# Antibody replacements at the surface of an XRE-family helix-turn-helix domain

A leucine stands where a loop turns into a helix on the surface of the target, the XRE-family helix-turn-helix domain of a DNA-binding transcriptional regulator from Cyclobacteriaceae. The binder, an antibody Fv of 238 residues, is modelled over this leucine and its neighbours. All structures and changes in binding described here are computed predictions, not measurements.

Target sequence: MNSKEQFGNKLTELRKGRNLTQVQLAERSGLDRPYISGIEQGKRNVSLEVIAKLAQALEIEIKTFFEE

Starting design: VH: EVQLVESGPALVKPTQTLTLTCSFSGFSLDDDIETFSWIRQPPGKALEWLALILSSSNFQYITYSSSLKTRLTISKDTSKSQVVLTMTNMDPVDTATYYCARIEQEPDGGGDTIKLWGRGTLVTVSS VL: QPVLTQPPSASGTPGQRVTISCSGSSSNIGSFDVSWYQQVPGTAPKLLIYGNDERPSGVPDRFSGSKSATSASLAISGLQSEDEADYYCAAVQVGPKIAFVFGGGTKLTVL

Predicted complex (target, then binder):
Amino acid sequence: MNSKEQFGNKLTELRKGRNLTQVQLAERSGLDRPYISGIEQGKRNVSLEVIAKLAQALEIEIKTFFEE
Amino acid sequence: EVQLVESGPALVKPTQTLTLTCSFSGFSLDDDIETFSWIRQPPGKALEWLALILSSSNFQYITYSSSLKTRLTISKDTSKSQVVLTMTNMDPVDTATYYCARIEQEPDGGGDTIKLWGRGTLVTVSS
Amino acid sequence: QPVLTQPPSASGTPGQRVTISCSGSSSNIGSFDVSWYQQVPGTAPKLLIYGNDERPSGVPDRFSGSKSATSASLAISGLQSEDEADYYCAAVQVGPKIAFVFGGGTKLTVL
């Protein structure tokens, strides 16, 4: 599993753990829903900006995305 | 065209607070998220990352070197197109060239890199 | 101690191929792309390689990068005297917050 797929799967796990839909995560992060769907499917690389926005929207530390 | 220019004192006495300013141009301050960083290099030594500010008009993320975080403050002054670093309680070991840098996100690579460095400004800490 | 480990020095003769290693961990090189910077003494660093193996415009194709697991390598083929410089690897480091980390640098001497 490549790094895009690993991040995407972790994002899905963390989002669902907060009982958030992709639409709700989009609203909280300022990203659009198709972009979040692409990330979760492992189709998109993420930048520092996107990682920081997602962490803030999920109310987590950034390292949580990279924990097993 | 993006340009970065560092300014600040060349000489600082021990215990004083250093304030460095990075003036930037060629950016839209309201539309794009911009990531700036400060890095230093003591004479003859390695580069040391200090701080990063990632910001736009409606989002801000700030992070510091863990060993120096109690002494550092980074901020962005949009009215002046400047990023400012302050470092408290300066000591002779803090003598270094200080660089302002812009970090850019790679479209498809997932990584962030420093594509633009300022020329650097030497700060000497001495009595 | 630098988070990313580089040999402190490297050397070669003109025309040779030289490699410079950069060793990290799962929290930096294992998760994020590596970039390389060249610093000629007395000047600011400049970007040499990004995205592990991509060259900015103006960087000769004799410079190449690679990454495997938690390690990265810069290769310089057809070594030239102007390649004498310090070389730094860098990557994002994850922890409670993001950091950007540099290797300790490698001084390349062209003999």

Numbering is sequential along each chain and follows no antibody scheme. Binder residues are marked VH or VL. The leucine is target L48, and in the starting design it meets VH L54, VH D112, VL V92 and VL I98. Further along its helix, VH I33, F59 and Y61 together cover target E49, A52, K53 and Q56. CDR-H3 runs beside the preceding target loop, N45 to S47, while VL F32 and V94 rest on target F66. Each variant is made from, and compared with, the best design so far, called the reference.

## VH D112E

Per the model, binding after VH D112E moves neither up nor down relative to the reference. The original aspartate, in CDR-H3, lies against target L48 and hydrogen-bonds to its backbone. Glutamate, longer by a methylene, keeps the packing but loses the bond.

The pose shifts, and VH Y61 leaves target I62. In exchange, VL V94 reaches I62, while VL P96 meets target E61 and forms a backbone hydrogen bond with I62. The gains and losses may cancel, and the replacement is not kept.

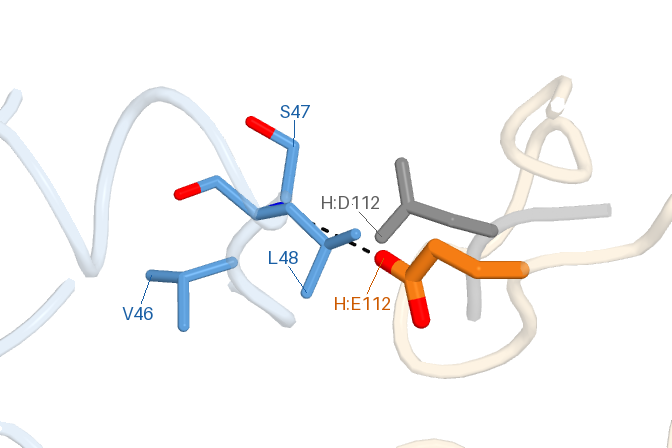
VH D112E is shown with the old side chain in gray, the new one in orange, and target V46, S47 and L48 in blue. Dashes in these pictures mark polar contacts in a single prediction; a bond that most other predictions lack is treated as absent in the text.

## VH D108N

VH D108N probably makes no difference to binding. It turns a CDR-H3 carboxylate into a neutral amide of similar size, and neither holds a lasting contact with the target. The charge here appears to matter little, and the reference is unchanged.

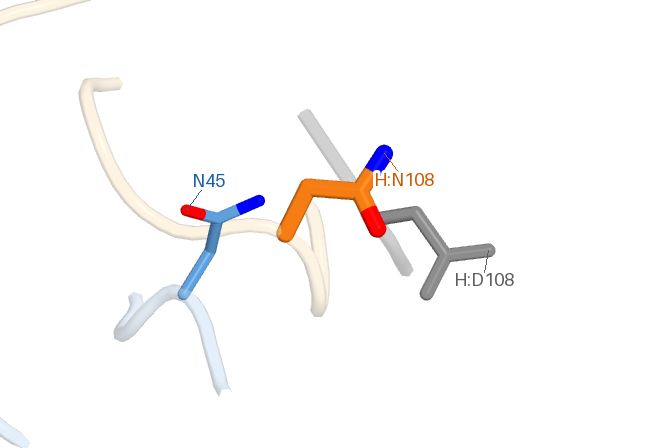
VH D108N is shown with target N45.

## VL G95S

If VL G95S is introduced, binding is expected to stay about the same. This CDR-L3 glycine only grazes target K63, and serine finds no stable partner for its hydroxyl. Elsewhere, VH Q105 comes against target E49 without evident benefit. Glycine is retained.

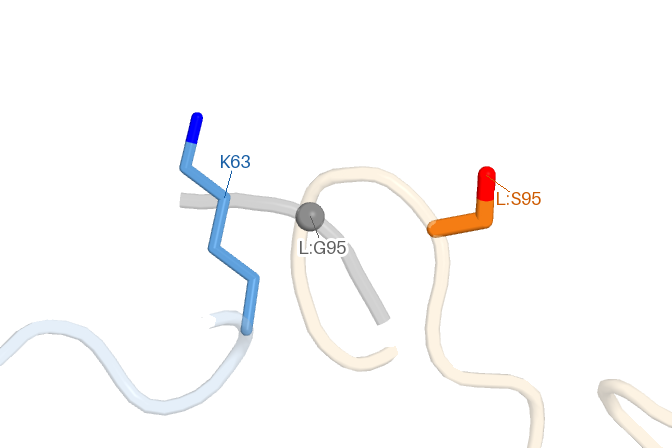
VL G95S is shown with target K63.

## VH G109Y

The predicted effect of VH G109Y is to leave binding as it is. Although tyrosine is far larger than glycine, it makes the same marginal contact with target N45, which suggests that its ring finds no surface to settle on from this part of CDR-H3. VH Q105 gains a hydrogen bond to target S47, but the variant is not carried forward.

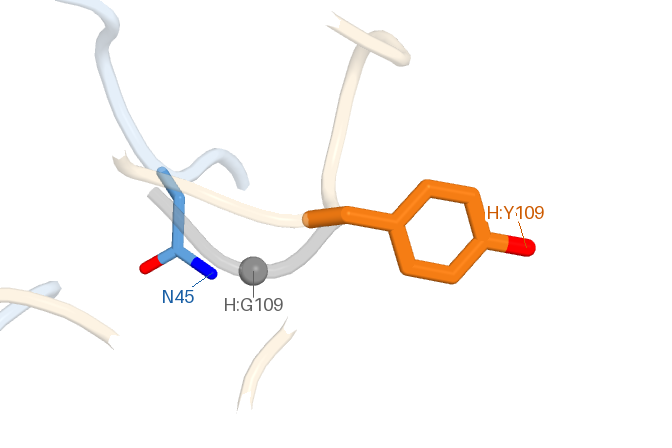
VH G109Y is shown with target N45.

## VH D112Y

Here VH D112Y is examined, and modelled binding is diminished by it. Whereas aspartate engages only target L48, tyrosine hydrogen-bonds to the backbones of V46 and L48 and lies against S47 and L48. The binder moves, bringing VH S56 and F59 to target E49 and VL V94 to target I62, from which VH Y61 withdraws.

These richer contacts do not explain the loss, though fitting a rigid ring here may force a less favourable pose. The starting design remains the reference.

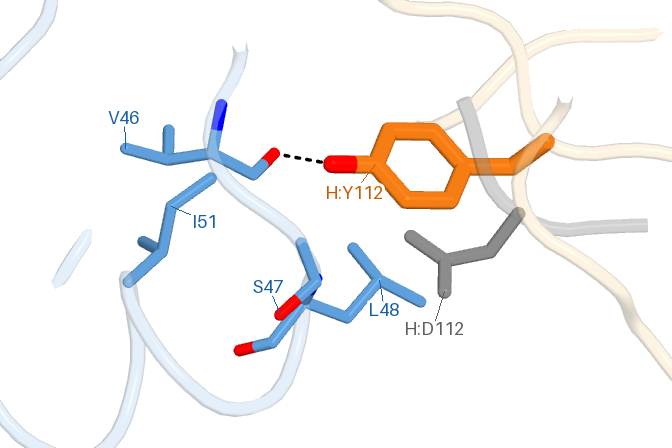
VH D112Y is shown with target V46, S47, L48 and I51.

## VH G110R

Incorporating VH G110R is not expected to alter affinity. The CDR-H3 glycine skims target N45, V46 and S47, whereas arginine holds no consistent contact, so its charge apparently goes unused. The hydrogen bond from VH Q105 to target S47 appears again, and again brings no advantage. The replacement is set aside.

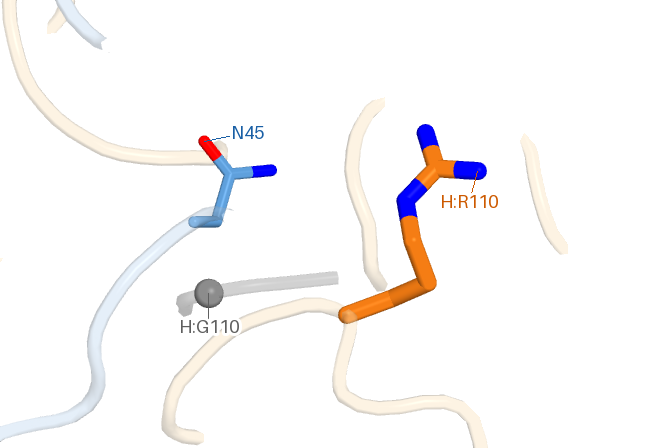
VH G110R is shown with target N45, with the old binder superimposed on the new pose.

## VH G110L

After VH G110L, computed binding stays level with the reference. In place of glycine's light touch on the loop, leucine lodges against target S3, V46 and F66, and the backbones of VH L110 and G109 hydrogen-bond to target N45. The pose changes, however, and VH F59 loses target Q56. A hydrophobic side chain can evidently be accommodated, but the rearrangement may offset what it adds. It is not kept.

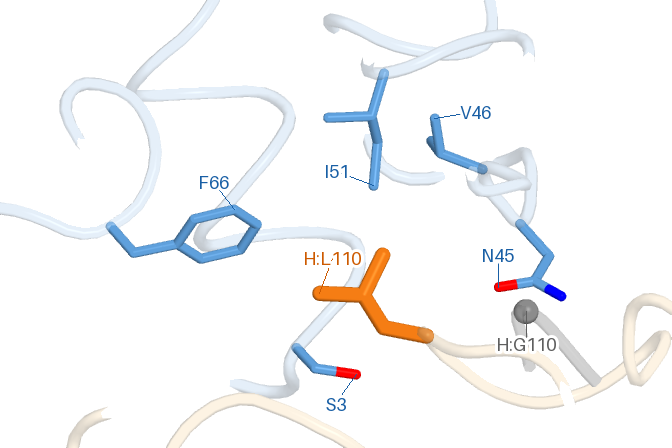
VH G110L is shown with target S3, N45, V46, I51 and F66.

## VH L54D

VH L54D is predicted to impair binding severely. The CDR-H2 leucine sits against target L48 and E49, and with aspartate in its place the binder can no longer be positioned reliably. The explanation must therefore be inferred from the old contacts: aspartate removes nonpolar cover from L48 and puts a negative charge beside the acidic E49. Leucine stays.

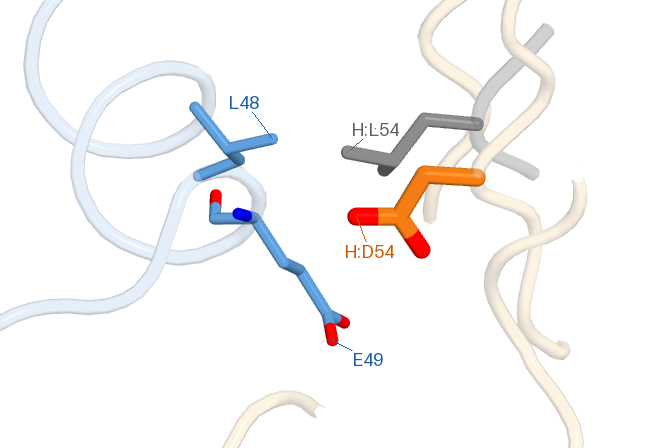
VH L54D is shown with target L48 and E49.

## VH G110D and VH D112R

If VH G110D and VH D112R are introduced together, binding is expected to improve. VH D110, like the glycine before it, only brushes the target loop. VH R112 lies along target S47 and L48, and its hydrogen bond goes to the backbone of V46, whereas the aspartate's went to L48. The backbone of L48 now pairs with that of VH G111. Meanwhile, VL P96 meets target E61 and bonds to the backbone of I62, which VH Y61 releases.

The same VL P96 contacts accompany VH D112E without benefit, so the new backbone pairing in CDR-H3 is a likelier source of the gain. This variant alone cannot divide the credit between the replacements. Both enter the new reference.

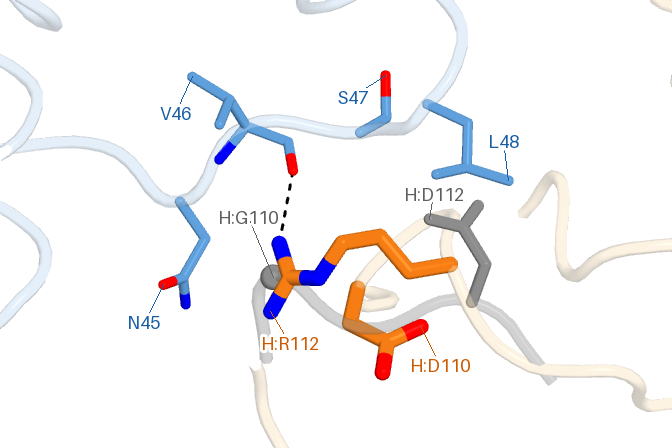
VH G110D and VH D112R are shown with target N45, V46, S47 and L48.

## VH R112D

What VH R112D does to predicted binding is weaken it greatly. The restored aspartate bonds to the backbone of target L48 again, and the arginine's contacts with V46 and S47 disappear. So do the pairing of VH G111 with L48 and the contacts of VL F100 with L48 and VL P96 with E61. Packing gained by VL V92 on L48, and by VH Y61 and VL V94 on target I62, does not compensate.

Because VH D110 remains, this variant shows that arginine matters in that background. Backbone amides at the start of a helix are free to donate hydrogen bonds, and aspartate may compete with VH G111 for the one at L48. It may also be repelled by VH D110. The reference keeps arginine.

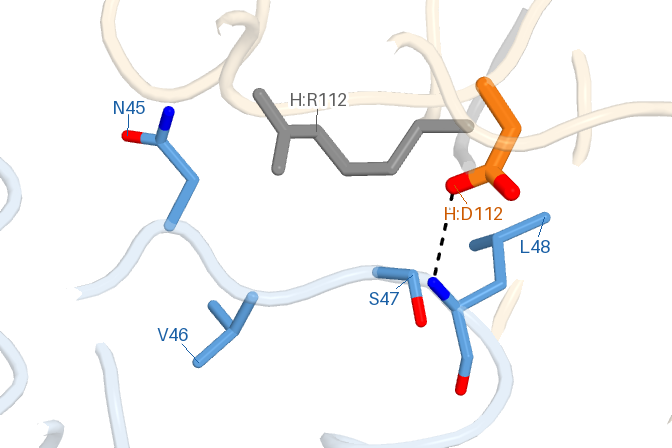
VH R112D is shown with target N45, V46, S47 and L48.

## VH Q105S

The next variant carries VH Q105S, and modelled binding is enhanced by it. Although this CDR-H3 glutamine touches target S47 in the starting design, it has no persistent contact in the current reference, and neither does serine. The contacts thus offer no explanation, though a shorter side chain might let the loop settle more easily. VH S105 joins the reference.

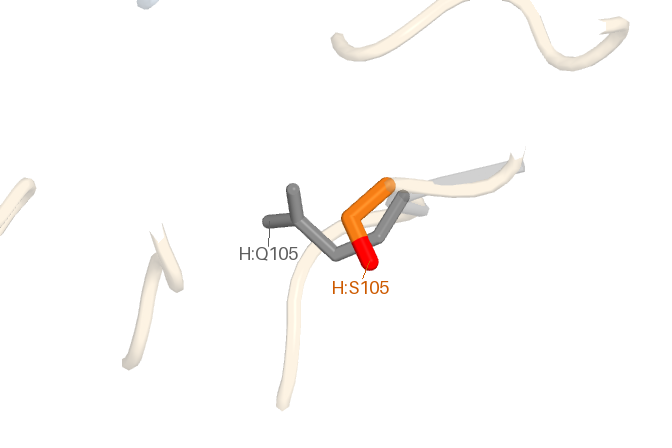
VH Q105S is shown, with no target residue near enough to be drawn.

## VH R112D again

Incorporating VH R112D into this updated reference is predicted to reduce affinity sharply. This time aspartate keeps the packing against both target S47 and L48, but the hydrogen bond again moves from V46 to L48, and VH G111 loses its backbone partner. As the pose shifts, VH F59 leaves target K53 and VL S31 leaves target F66, while VH Y61 returns to target I62. Packing on S47 therefore seems insufficient to replace what arginine provides, and the variant is discarded.

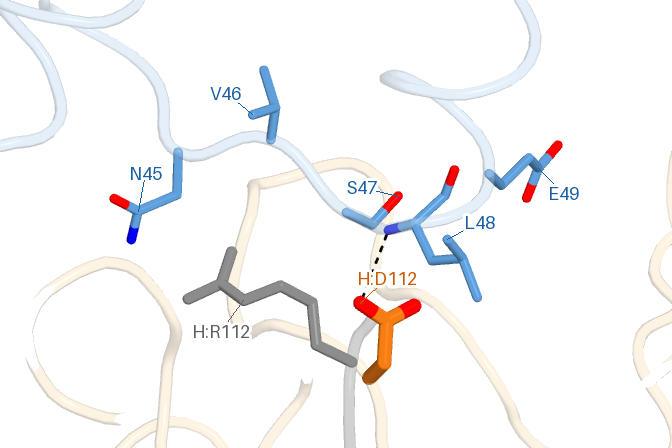
VH R112D is shown with target N45, V46, S47, L48 and E49.

## VH N58T and VH R112D

Per the model, binding after VH N58T and VH R112D falls far below that of the reference. Neither asparagine nor threonine at VH position 58, in CDR-H2, engages the target steadily. Aspartate at VH 112 once more bonds to the backbone of target L48, and the VH G111 pairing is lost. In the altered pose, VH Y61 trades target A52 for I62, VH D110 reaches target N45, and VL S31 parts from target F66.

The resemblance to VH R112D alone suggests that it drives the loss and that VH N58T offers no rescue. Neither is kept.

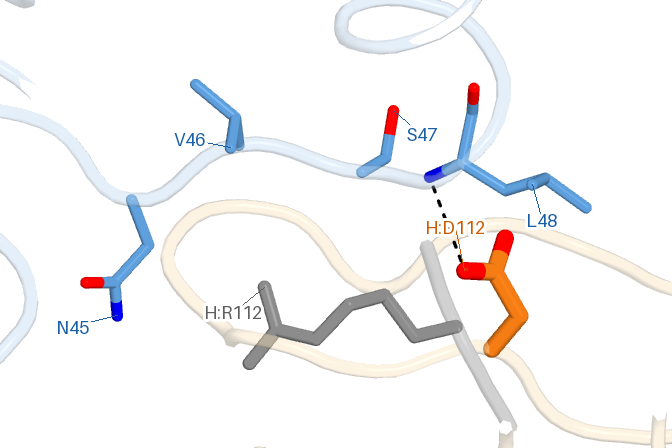
VH R112D is shown with target N45, V46, S47 and L48.

## VH F36Y

VH F36Y probably improves binding, according to the model. It adds a hydroxyl to an aromatic ring in CDR-H1, and neither residue maintains contact with the target. Any benefit is presumably indirect, perhaps through support of the binding loops, but the contacts do not reveal it. The variant becomes the reference.

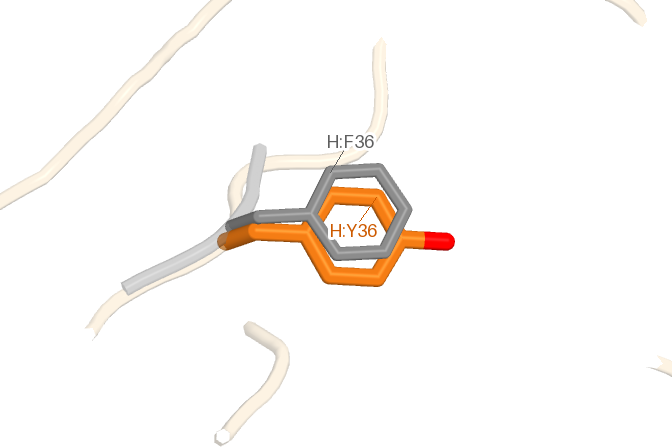
VH F36Y is shown, with no target residue near enough to be drawn.

## VH I103D

If VH I103D is introduced, binding is expected to weaken drastically. This CDR-H3 isoleucine makes only glancing contact with target L48, yet the aspartate variant yields no dependable model of the complex. Isoleucine may support the loop or help maintain the nonpolar surroundings of L48, where a carboxylate would be costly to bury. The replacement is rejected.

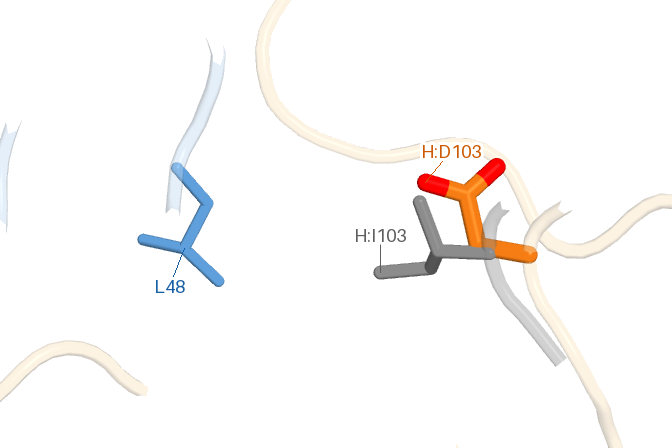
VH I103D is shown with target L48.

## The resulting design

The best design overall carries VH F36Y, Q105S, G110D and D112R. It is predicted to bind far better than the starting design, and its interface is modelled with confidence.

Final design: VH: EVQLVESGPALVKPTQTLTLTCSFSGFSLDDDIETYSWIRQPPGKALEWLALILSSSNFQYITYSSSLKTRLTISKDTSKSQVVLTMTNMDPVDTATYYCARIESEPDGDGRTIKLWGRGTLVTVSS VL: QPVLTQPPSASGTPGQRVTISCSGSSSNIGSFDVSWYQQVPGTAPKLLIYGNDERPSGVPDRFSGSKSATSASLAISGLQSEDEADYYCAAVQVGPKIAFVFGGGTKLTVL

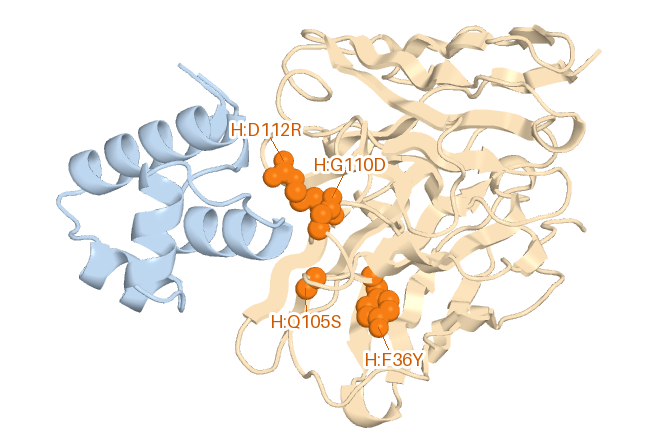
The whole final complex is shown with the target in pale blue, the binder in pale orange, and the side chains that differ from the start as orange spheres.

## What the predictions favour

The predictions favour a nonpolar enclosure for target L48, supplied by VH L54 and VL F32, I98 and F100. Hydrophobic and aromatic side chains extend the interface on either side. VH I33, F59 and Y61 cover the target helix at E49, A52 and K53, while VL F32 and V94, joined by the small VL S31, cover target F66.

Around this core, the modelled hydrogen bonds go to the target's backbone: VH G111 pairs with L48, VL G95 with K63, and VL P96 with I62. Alongside VH D110, the favoured residue at VH 112 is arginine, which bonds to target V46 and appears to leave L48 available to VH G111. Serine at VH 105 and tyrosine at VH 36 are also preferred, despite having no steady contact with the target.

The changes to avoid are aspartate at VH 54 or 103, a return to aspartate at VH 112 beside D110, and, less severely, tyrosine at VH 112. Added bulk at VH 109 or 110 brings no predicted gain, even when it adds contacts. Above all, the predictions favour keeping carboxylates away from the side chain of target L48 while CDR-H3 pairs with the backbone at the start of its helix.